The binder covered a largely nonpolar surface of a DUF3000 domain-containing protein, where helices bearing leucines, a valine and a tryptophan lay beside a proline-rich loop, with acidic residues along the rim.

Target sequence: MTALRADSPRPEILLEEIAAPQRLAPYSFALSATVLRSGEEVASGRLILLHDPAGHDAWRGDLRLVTLVTAELEADLATDPLLPAVAWTWLTDALDQHAAACTAIGGTITQTASTRFGELAGPAPTADLEVRASWTPTSDDVTAHLYGWCAMLASTAGLPPPGVSSLSDRHRAPAT

Starting minibinder: NKELQRMYERLAKDYFRRVKFWSELGTLDESQIEEIKAFYEIKKAKLMSQEDHVNALTDLYKLILSLTRQN

In silico complex, binder last:
Amino acid sequence: MTALRADSPRPEILLEEIAAPQRLAPYSFALSATVLRSGEEVASGRLILLHDPAGHDAWRGDLRLVTLVTAELEADLATDPLLPAVAWTWLTDALDQHAAACTAIGGTITQTASTRFGELAGPAPTADLEVRASWTPTSDDVTAHLYGWCAMLASTAGLPPPGVSSLSDRHRAPAT
Amino acid sequence: NKELQRMYERLAKDYFRRVKFWSELGTLDESQIEEIKAFYEIKKAKLMSQEDHVNALTDLYKLILSLTRQN
């Protein structure tokens, strides 16, 4: 088990180091995430850190973070015209909330509705959300970006933020 | 516009499904749920453009997250 699995910010998000894509940069590092809600996988993601010490004009820097996130949607959201802009704010707000300062952020949001026919026919259409994004961290400390990325995964999966709730919080109103 | 209102209500329905689930986990209480509902209704009454609807949904989600973090 890699150290990054021990560094997951919450138990519902399982992080694993995976083989990084070749030939994108001199140095790269890649994580896979599996996101569970009530014990079931409802979202997954990849986060790739690229480093080119010579710098890269398109990044406006020498580091780049690249992500692909996929999540199950309720079927009625597959064609919702507000969802792409709203989902984009899940990413940008999550980065802001974790002080993951960056520049050159961009990407795409894709909604997919699938209807199966014939032998594959099912009772209902399926729907998925895909977030493809990249951004340039403004410092070498990428930990804030990892935690912001995990918060975005949680939003795509419909998980609450990690609460402050604990045994101490619950003792405030016990009946004795 | 009725079409814009329907789009707002459809995505807000997803947020209220989350609110219900999070309440069952104990991360939101009844007073907080009423605050979320009141905010939703006030914003719904005044939306004009598609940008207004996106901003309202973004602010609604920020409110839900903020209230959840307090607990």

The 71-residue binder met this surface with its first and third helices. All structures and effects on binding came from computer modelling and scoring, not from measurement. Each trial modified the incumbent, the best design so far, and was compared with it.

Trial 1, Asp14Met in helix 1, was predicted to bind far better. The aspartate had rested against target Leu77, whereas methionine reached both Leu77 and Trp90. Binder Arg17 also gained salt bridges to target Glu74 and Asp76, although a few packing contacts were lost elsewhere. A flexible nonpolar chain probably suited this patch better than a carboxylate, which is costly to remove from water. Met14 was carried forward.

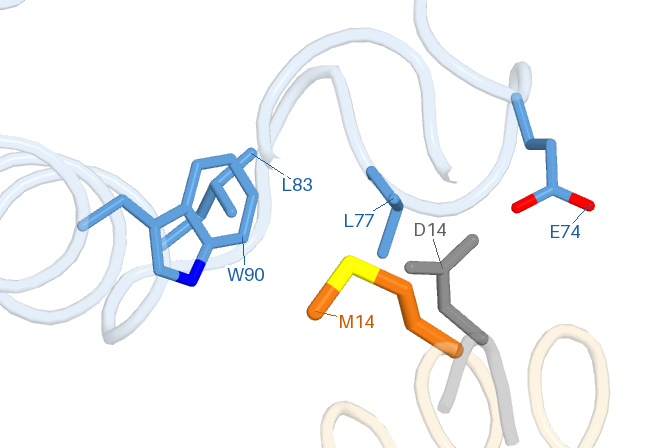
Asp14Met near target Leu77, Leu83 and Trp90, with the old side chain gray, the new one orange and target residues blue. Each close-up shows one of several predicted models, with close polar atoms joined by dashes; some don't hold up in repeat predictions, and the text doesn't count them.

Trial 2 combined Phe21Arg in helix 1 with Thr27Lys in a loop, and ranked higher. Lys27 lay against target Pro160, which threonine had only grazed. Phe21 had leaned on target Arg37, and its replacement put two positive charges close together, normally a penalty. Better contact with the proline may have outweighed this, but neither change was tested alone. Both entered the incumbent.

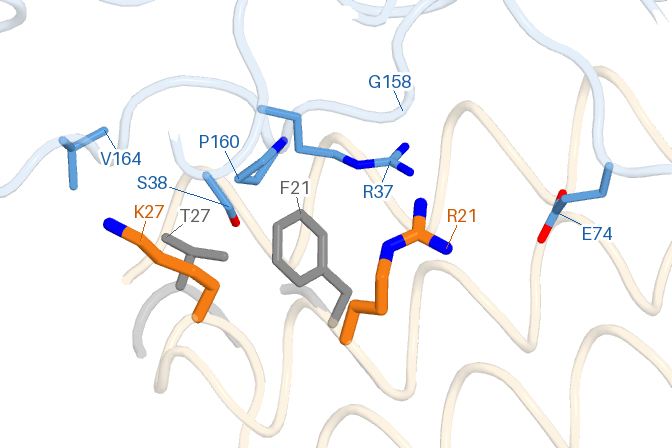
Phe21Arg and Thr27Lys with target Arg37, Glu74, Gly158 and Pro160.

In trial 3, Met14Leu with Leu65Lys in helix 3 was computed to be unfavorable. Leu14 still met target Leu77 and Trp90, and Lys65 still met Pro161, but binder Tyr61 lost its hydrogen bond to target Ser155 and binder Gln50 left target Leu82. The branched leucine may have fitted less well, or the lysine's charge may have been a poor match for proline. The incumbent stood.

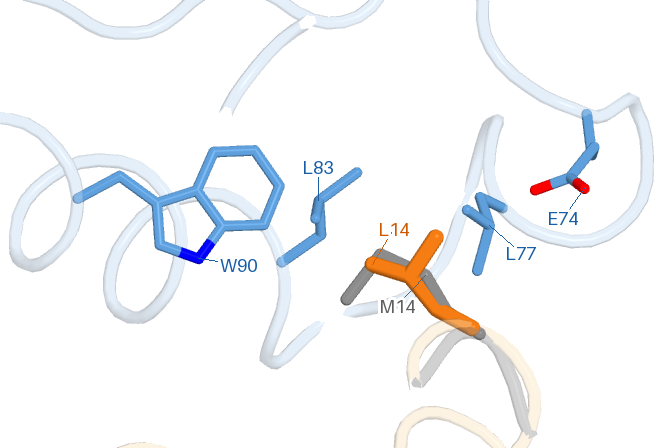
Met14Leu beside target Leu77, Leu83 and Trp90.

His53Phe and Leu57His, both in helix 3, made trial 4 far inferior by the score. The two positions kept their respective target partners, Leu82 and Val86. However, binder Leu11 lost contact with target Asp80 and Leu82, and binder Tyr15 lost its hydrogen bond to Trp90. A polar histidine against valine, or a bulkier ring at position 53, could have disturbed the seating of helix 1. Neither was kept.

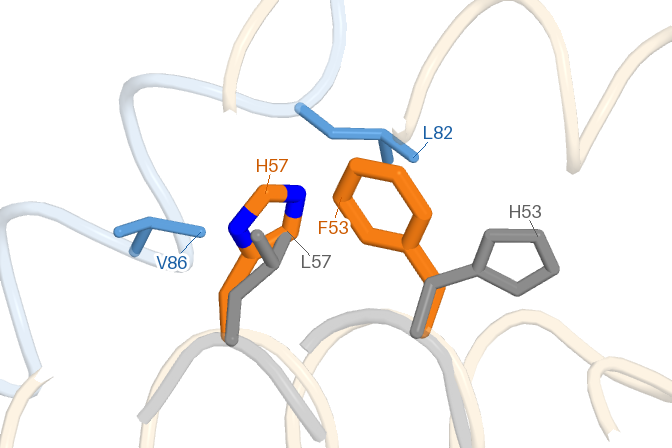
His53Phe and Leu57His with target Leu82 and Val86.

Trial 5 paired Tyr61Leu with Arg69Ala in helix 3 and ranked far lower. Tyr61 had packed against target Trp90 and hydrogen-bonded to Ser155, while the shorter leucine, lacking a hydroxyl, only brushed Trp90. Ala69 stayed on target Pro161 but lost the hydrogen bonds to Gln97 and the Val164 backbone. Either set of losses could have mattered, and the pair was dropped.

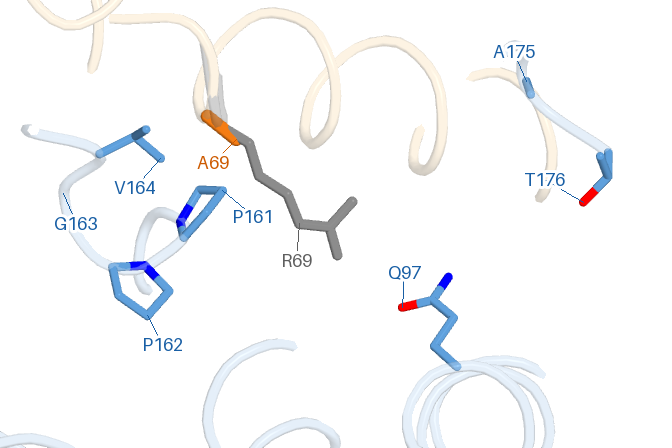
Arg69Ala near target Gln97, Pro161 and Val164.

Trial 6, with Trp22Lys in helix 1 and Tyr61Leu again, was predicted to bind far worse. Trp22 had spread across the target loop from Gly158 to Pro161 and hydrogen-bonded to the Gly158 backbone. The binder now sat differently, with Lys22 forming a salt bridge to target Glu74 and Leu61 lying on Leu82 and Val86. Removing two aromatic side chains probably left too little to hold the earlier orientation. The incumbent was retained.

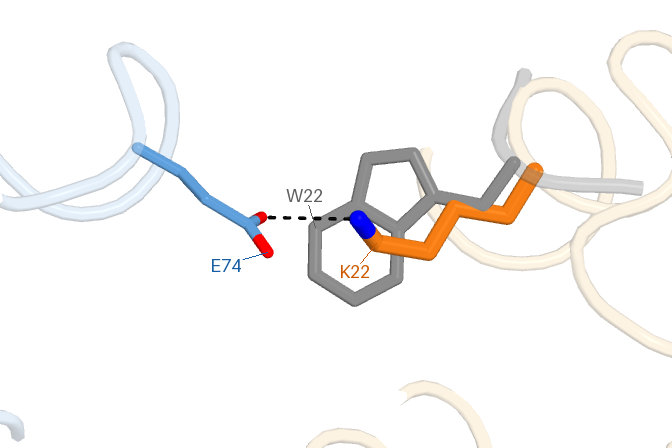
Trp22Lys with target Glu74, the old binder laid onto the new pose.

Trial 7 tested Arg69Ala alone and ranked about level with the incumbent. Alanine gave up the hydrogen bond to target Gln97 but kept the Pro161 contact and the backbone bond to Val164. The arginine side chain therefore seemed dispensable, which pointed to Tyr61Leu as the main cost in trial 5. Ala69 was not adopted.

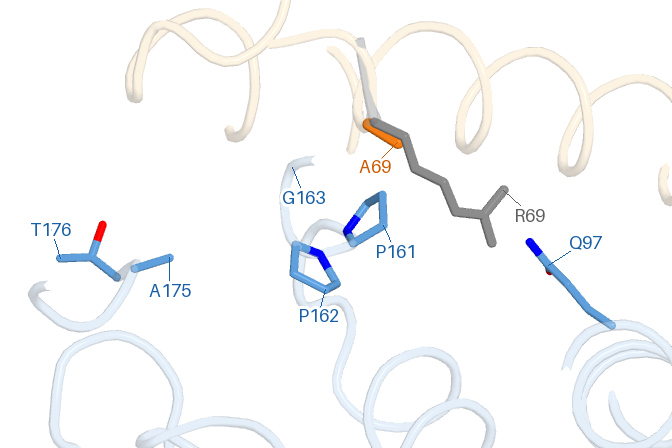
Arg69Ala beside target Gln97, Pro161 and Pro162.

The helix 3 replacements of trial 8, Thr58Asn and Thr68Val, were computed to be roughly neutral. Asn58 still touched target Thr89, but hydrogen-bonded to Asp93 instead of to that threonine. Val68, similar in shape to the residue it replaced, remained on target Pro161. These looked like even exchanges, and the loss of binder Gln50's contact with target Leu82 had no evident cost. The incumbent stayed.

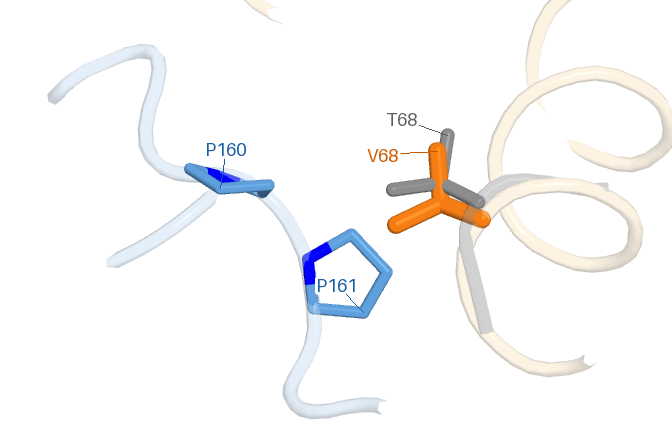
Thr68Val next to target Pro160 and Pro161.

In trial 9, Leu11Lys in helix 1 and Leu65Phe gave a design far inferior by the score. Leu11 had nestled among target Asp80, Leu82, Leu83 and Val86, and Leu65 had rested on Pro161. The variant could not be placed reliably, so its contacts were unknown. Burying a charge in that mostly nonpolar cluster was a plausible cause, though the larger phenylalanine may have contributed. Both were discarded.

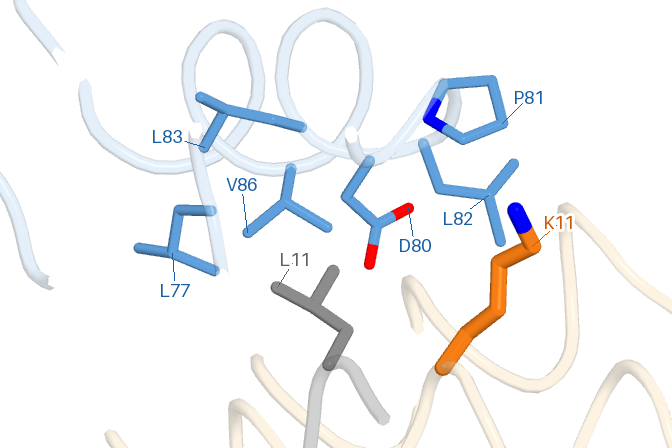
Leu11Lys among target Asp80, Leu82, Leu83 and Val86.

Trial 10 introduced Gln50Gly and Arg69Thr into helix 3 and ranked far lower. Gln50 had touched target Leu82, and Arg69 had reached Gln97, Pro161 and Val164, but no dependable arrangement emerged for the variant. Lost side-chain contacts explained this poorly, given trials 7 and 8. Glycine and threonine both favor helices less than the residues they replaced, so helix 3 may have been destabilized. The incumbent was unchanged.

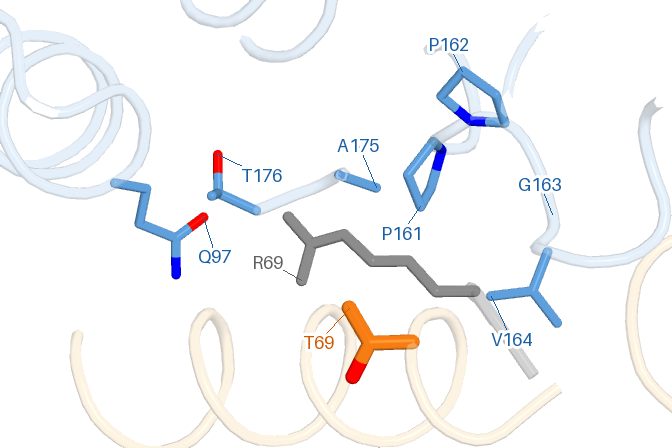
Arg69Thr with target Gln97, Pro161 and Val164, the variant laid onto the earlier design's pose.

Trial 11 brought His53Val and Thr58Ser into helix 3 and was predicted to bind better. Val53 offered target Leu82 a compact nonpolar partner, and Ser58 touched Thr89 while hydrogen-bonding to Asp93. In helix 1, Arg10 gained a salt bridge to target Asp80, while Leu11 and Tyr15 lost packing against target Val86 and Trp90, respectively. Asn58 had reached Asp93 without a gain, hinting that valine mattered, but neither replacement was isolated. Both were carried forward.

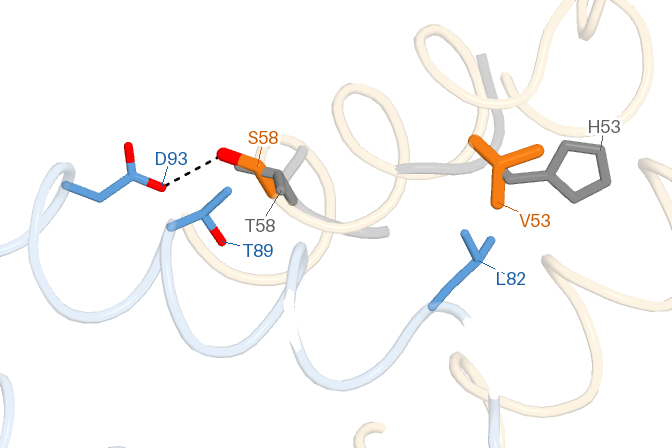
His53Val and Thr58Ser with target Leu82, Thr89 and Asp93.

With Trp22Phe and Thr68Ala, trial 12 was about equal by the score. Phe22 still covered target Leu159 and Pro160, though it lost Pro161 and the hydrogen bond to Gly158. Ala68 remained against target Pro161. A smaller aromatic ring apparently sufficed here, suggesting that packing counted for more than the hydrogen bond. The incumbent kept Trp22 and Thr68.

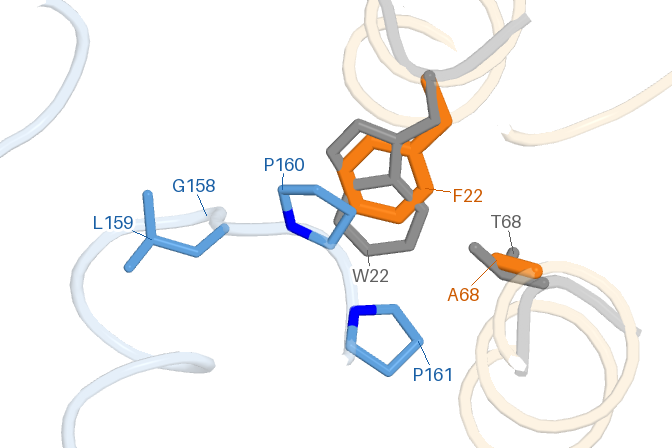
Trp22Phe and Thr68Ala along target Gly158, Leu159, Pro160 and Pro161.

Leu11Lys returned in trial 13 alongside Arg17Phe, and the pair was computed to be strongly unfavorable. Leu11 had contacted target Asp80, Leu82 and Leu83, while Arg17 had made salt bridges to Glu74 and Asp76 that phenylalanine cannot form. The variant's position was uncertain, and it was set aside. A second large fall with Lys11 strengthened the case against a charge there, although that replacement was never tried alone.

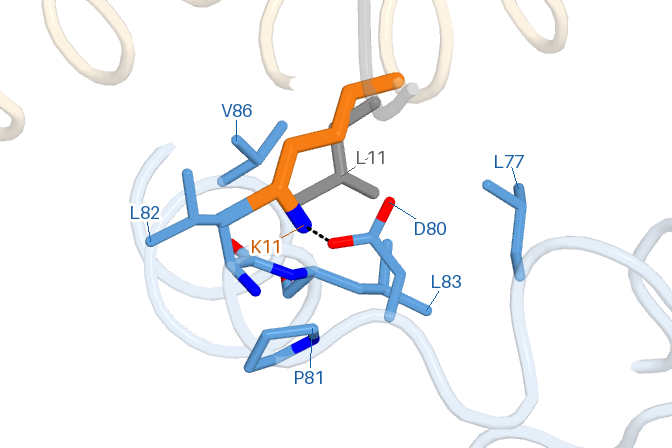
Leu11Lys near target Leu77, Asp80, Leu82 and Leu83.

Trial 14, Met14Lys with Trp22Met, was predicted to bind far worse. Met14 had lain on target Leu77 and Trp90, and Trp22 on the proline-rich loop, and the variant gave no trustworthy complex for comparison. Lysine may have suited the nonpolar patch as poorly as the original aspartate, while methionine lacked a flat ring to set against the loop. Neither was retained.

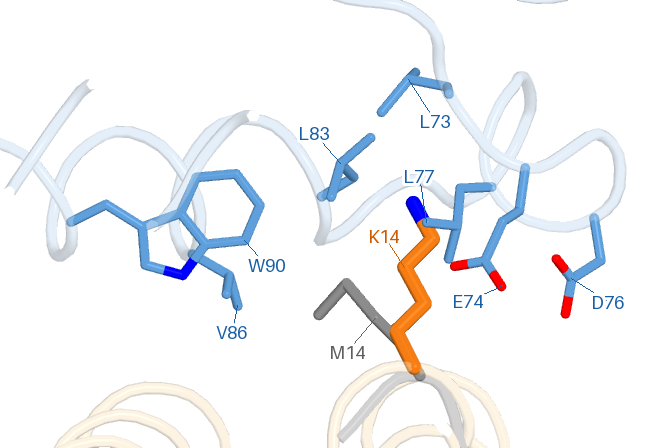
Met14Lys with target Leu77, Leu83 and Trp90, the variant laid onto the earlier design's pose.

Trial 15 reversed two charges in helix 1 through Arg18Glu and Arg21Asp, and ranked far lower. The arginines had hydrogen-bonded to the target backbone at Ser155 and Gly158, respectively. Carboxylates cannot donate such bonds and may have been repelled by nearby target Glu74, but the variant's placement was too doubtful to check this. The incumbent held.

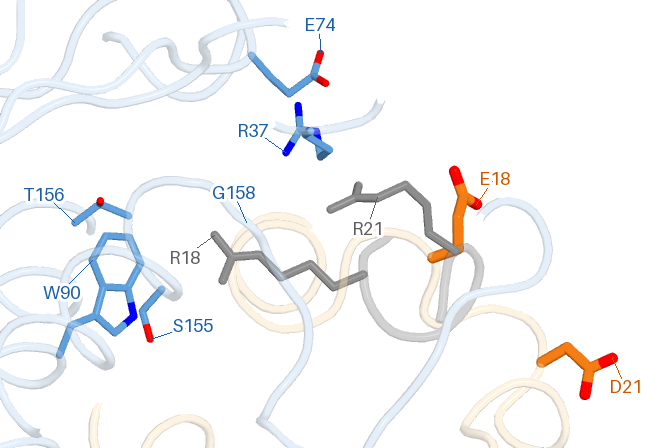
Arg18Glu and Arg21Asp with target Arg37, Glu74, Ser155 and Gly158.

The best design overall came from trial 11 and carried Asp14Met, Phe21Arg, Thr27Lys, His53Val and Thr58Ser. It ranked far higher than the start, and its interface was predicted with confidence, although Lys27 no longer contacted the target.

Final sequence: NKELQRMYERLAKMYFRRVKRWSELGKLDESQIEEIKAFYEIKKAKLMSQEDVVNALSDLYKLILSLTRQN

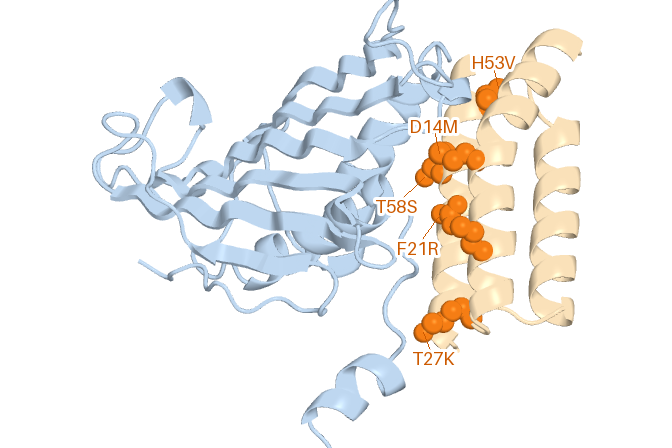
The final complex, with the target pale blue, the binder pale orange and side chains that differ from the start as orange spheres.

For this target, the predictions favored a nonpolar center on the binder: Leu11 against target Leu82 and Leu83, Met14 against Leu77 and Trp90, and Val53 and Leu57 against Leu82 and Val86. They also favored an aromatic ring at binder position 22 over the proline-rich loop, and tyrosine at 61 spanning target Trp90 and Ser155. Around that center, the preferred design matched the acidic rim with Arg10, Arg17, Lys62 and the Ser58 hydroxyl, and bonded to the target backbone through Arg18 and Arg21. Binder position 68 tolerated other small side chains, and 69 tolerated alanine. The choices to avoid, inferred mostly from paired replacements, were a charge at 11 or 14, acids at 18 and 21, a polar ring at 57, nonaromatic residues at 22 or 61, and helix-weakening residues at 50 and 69.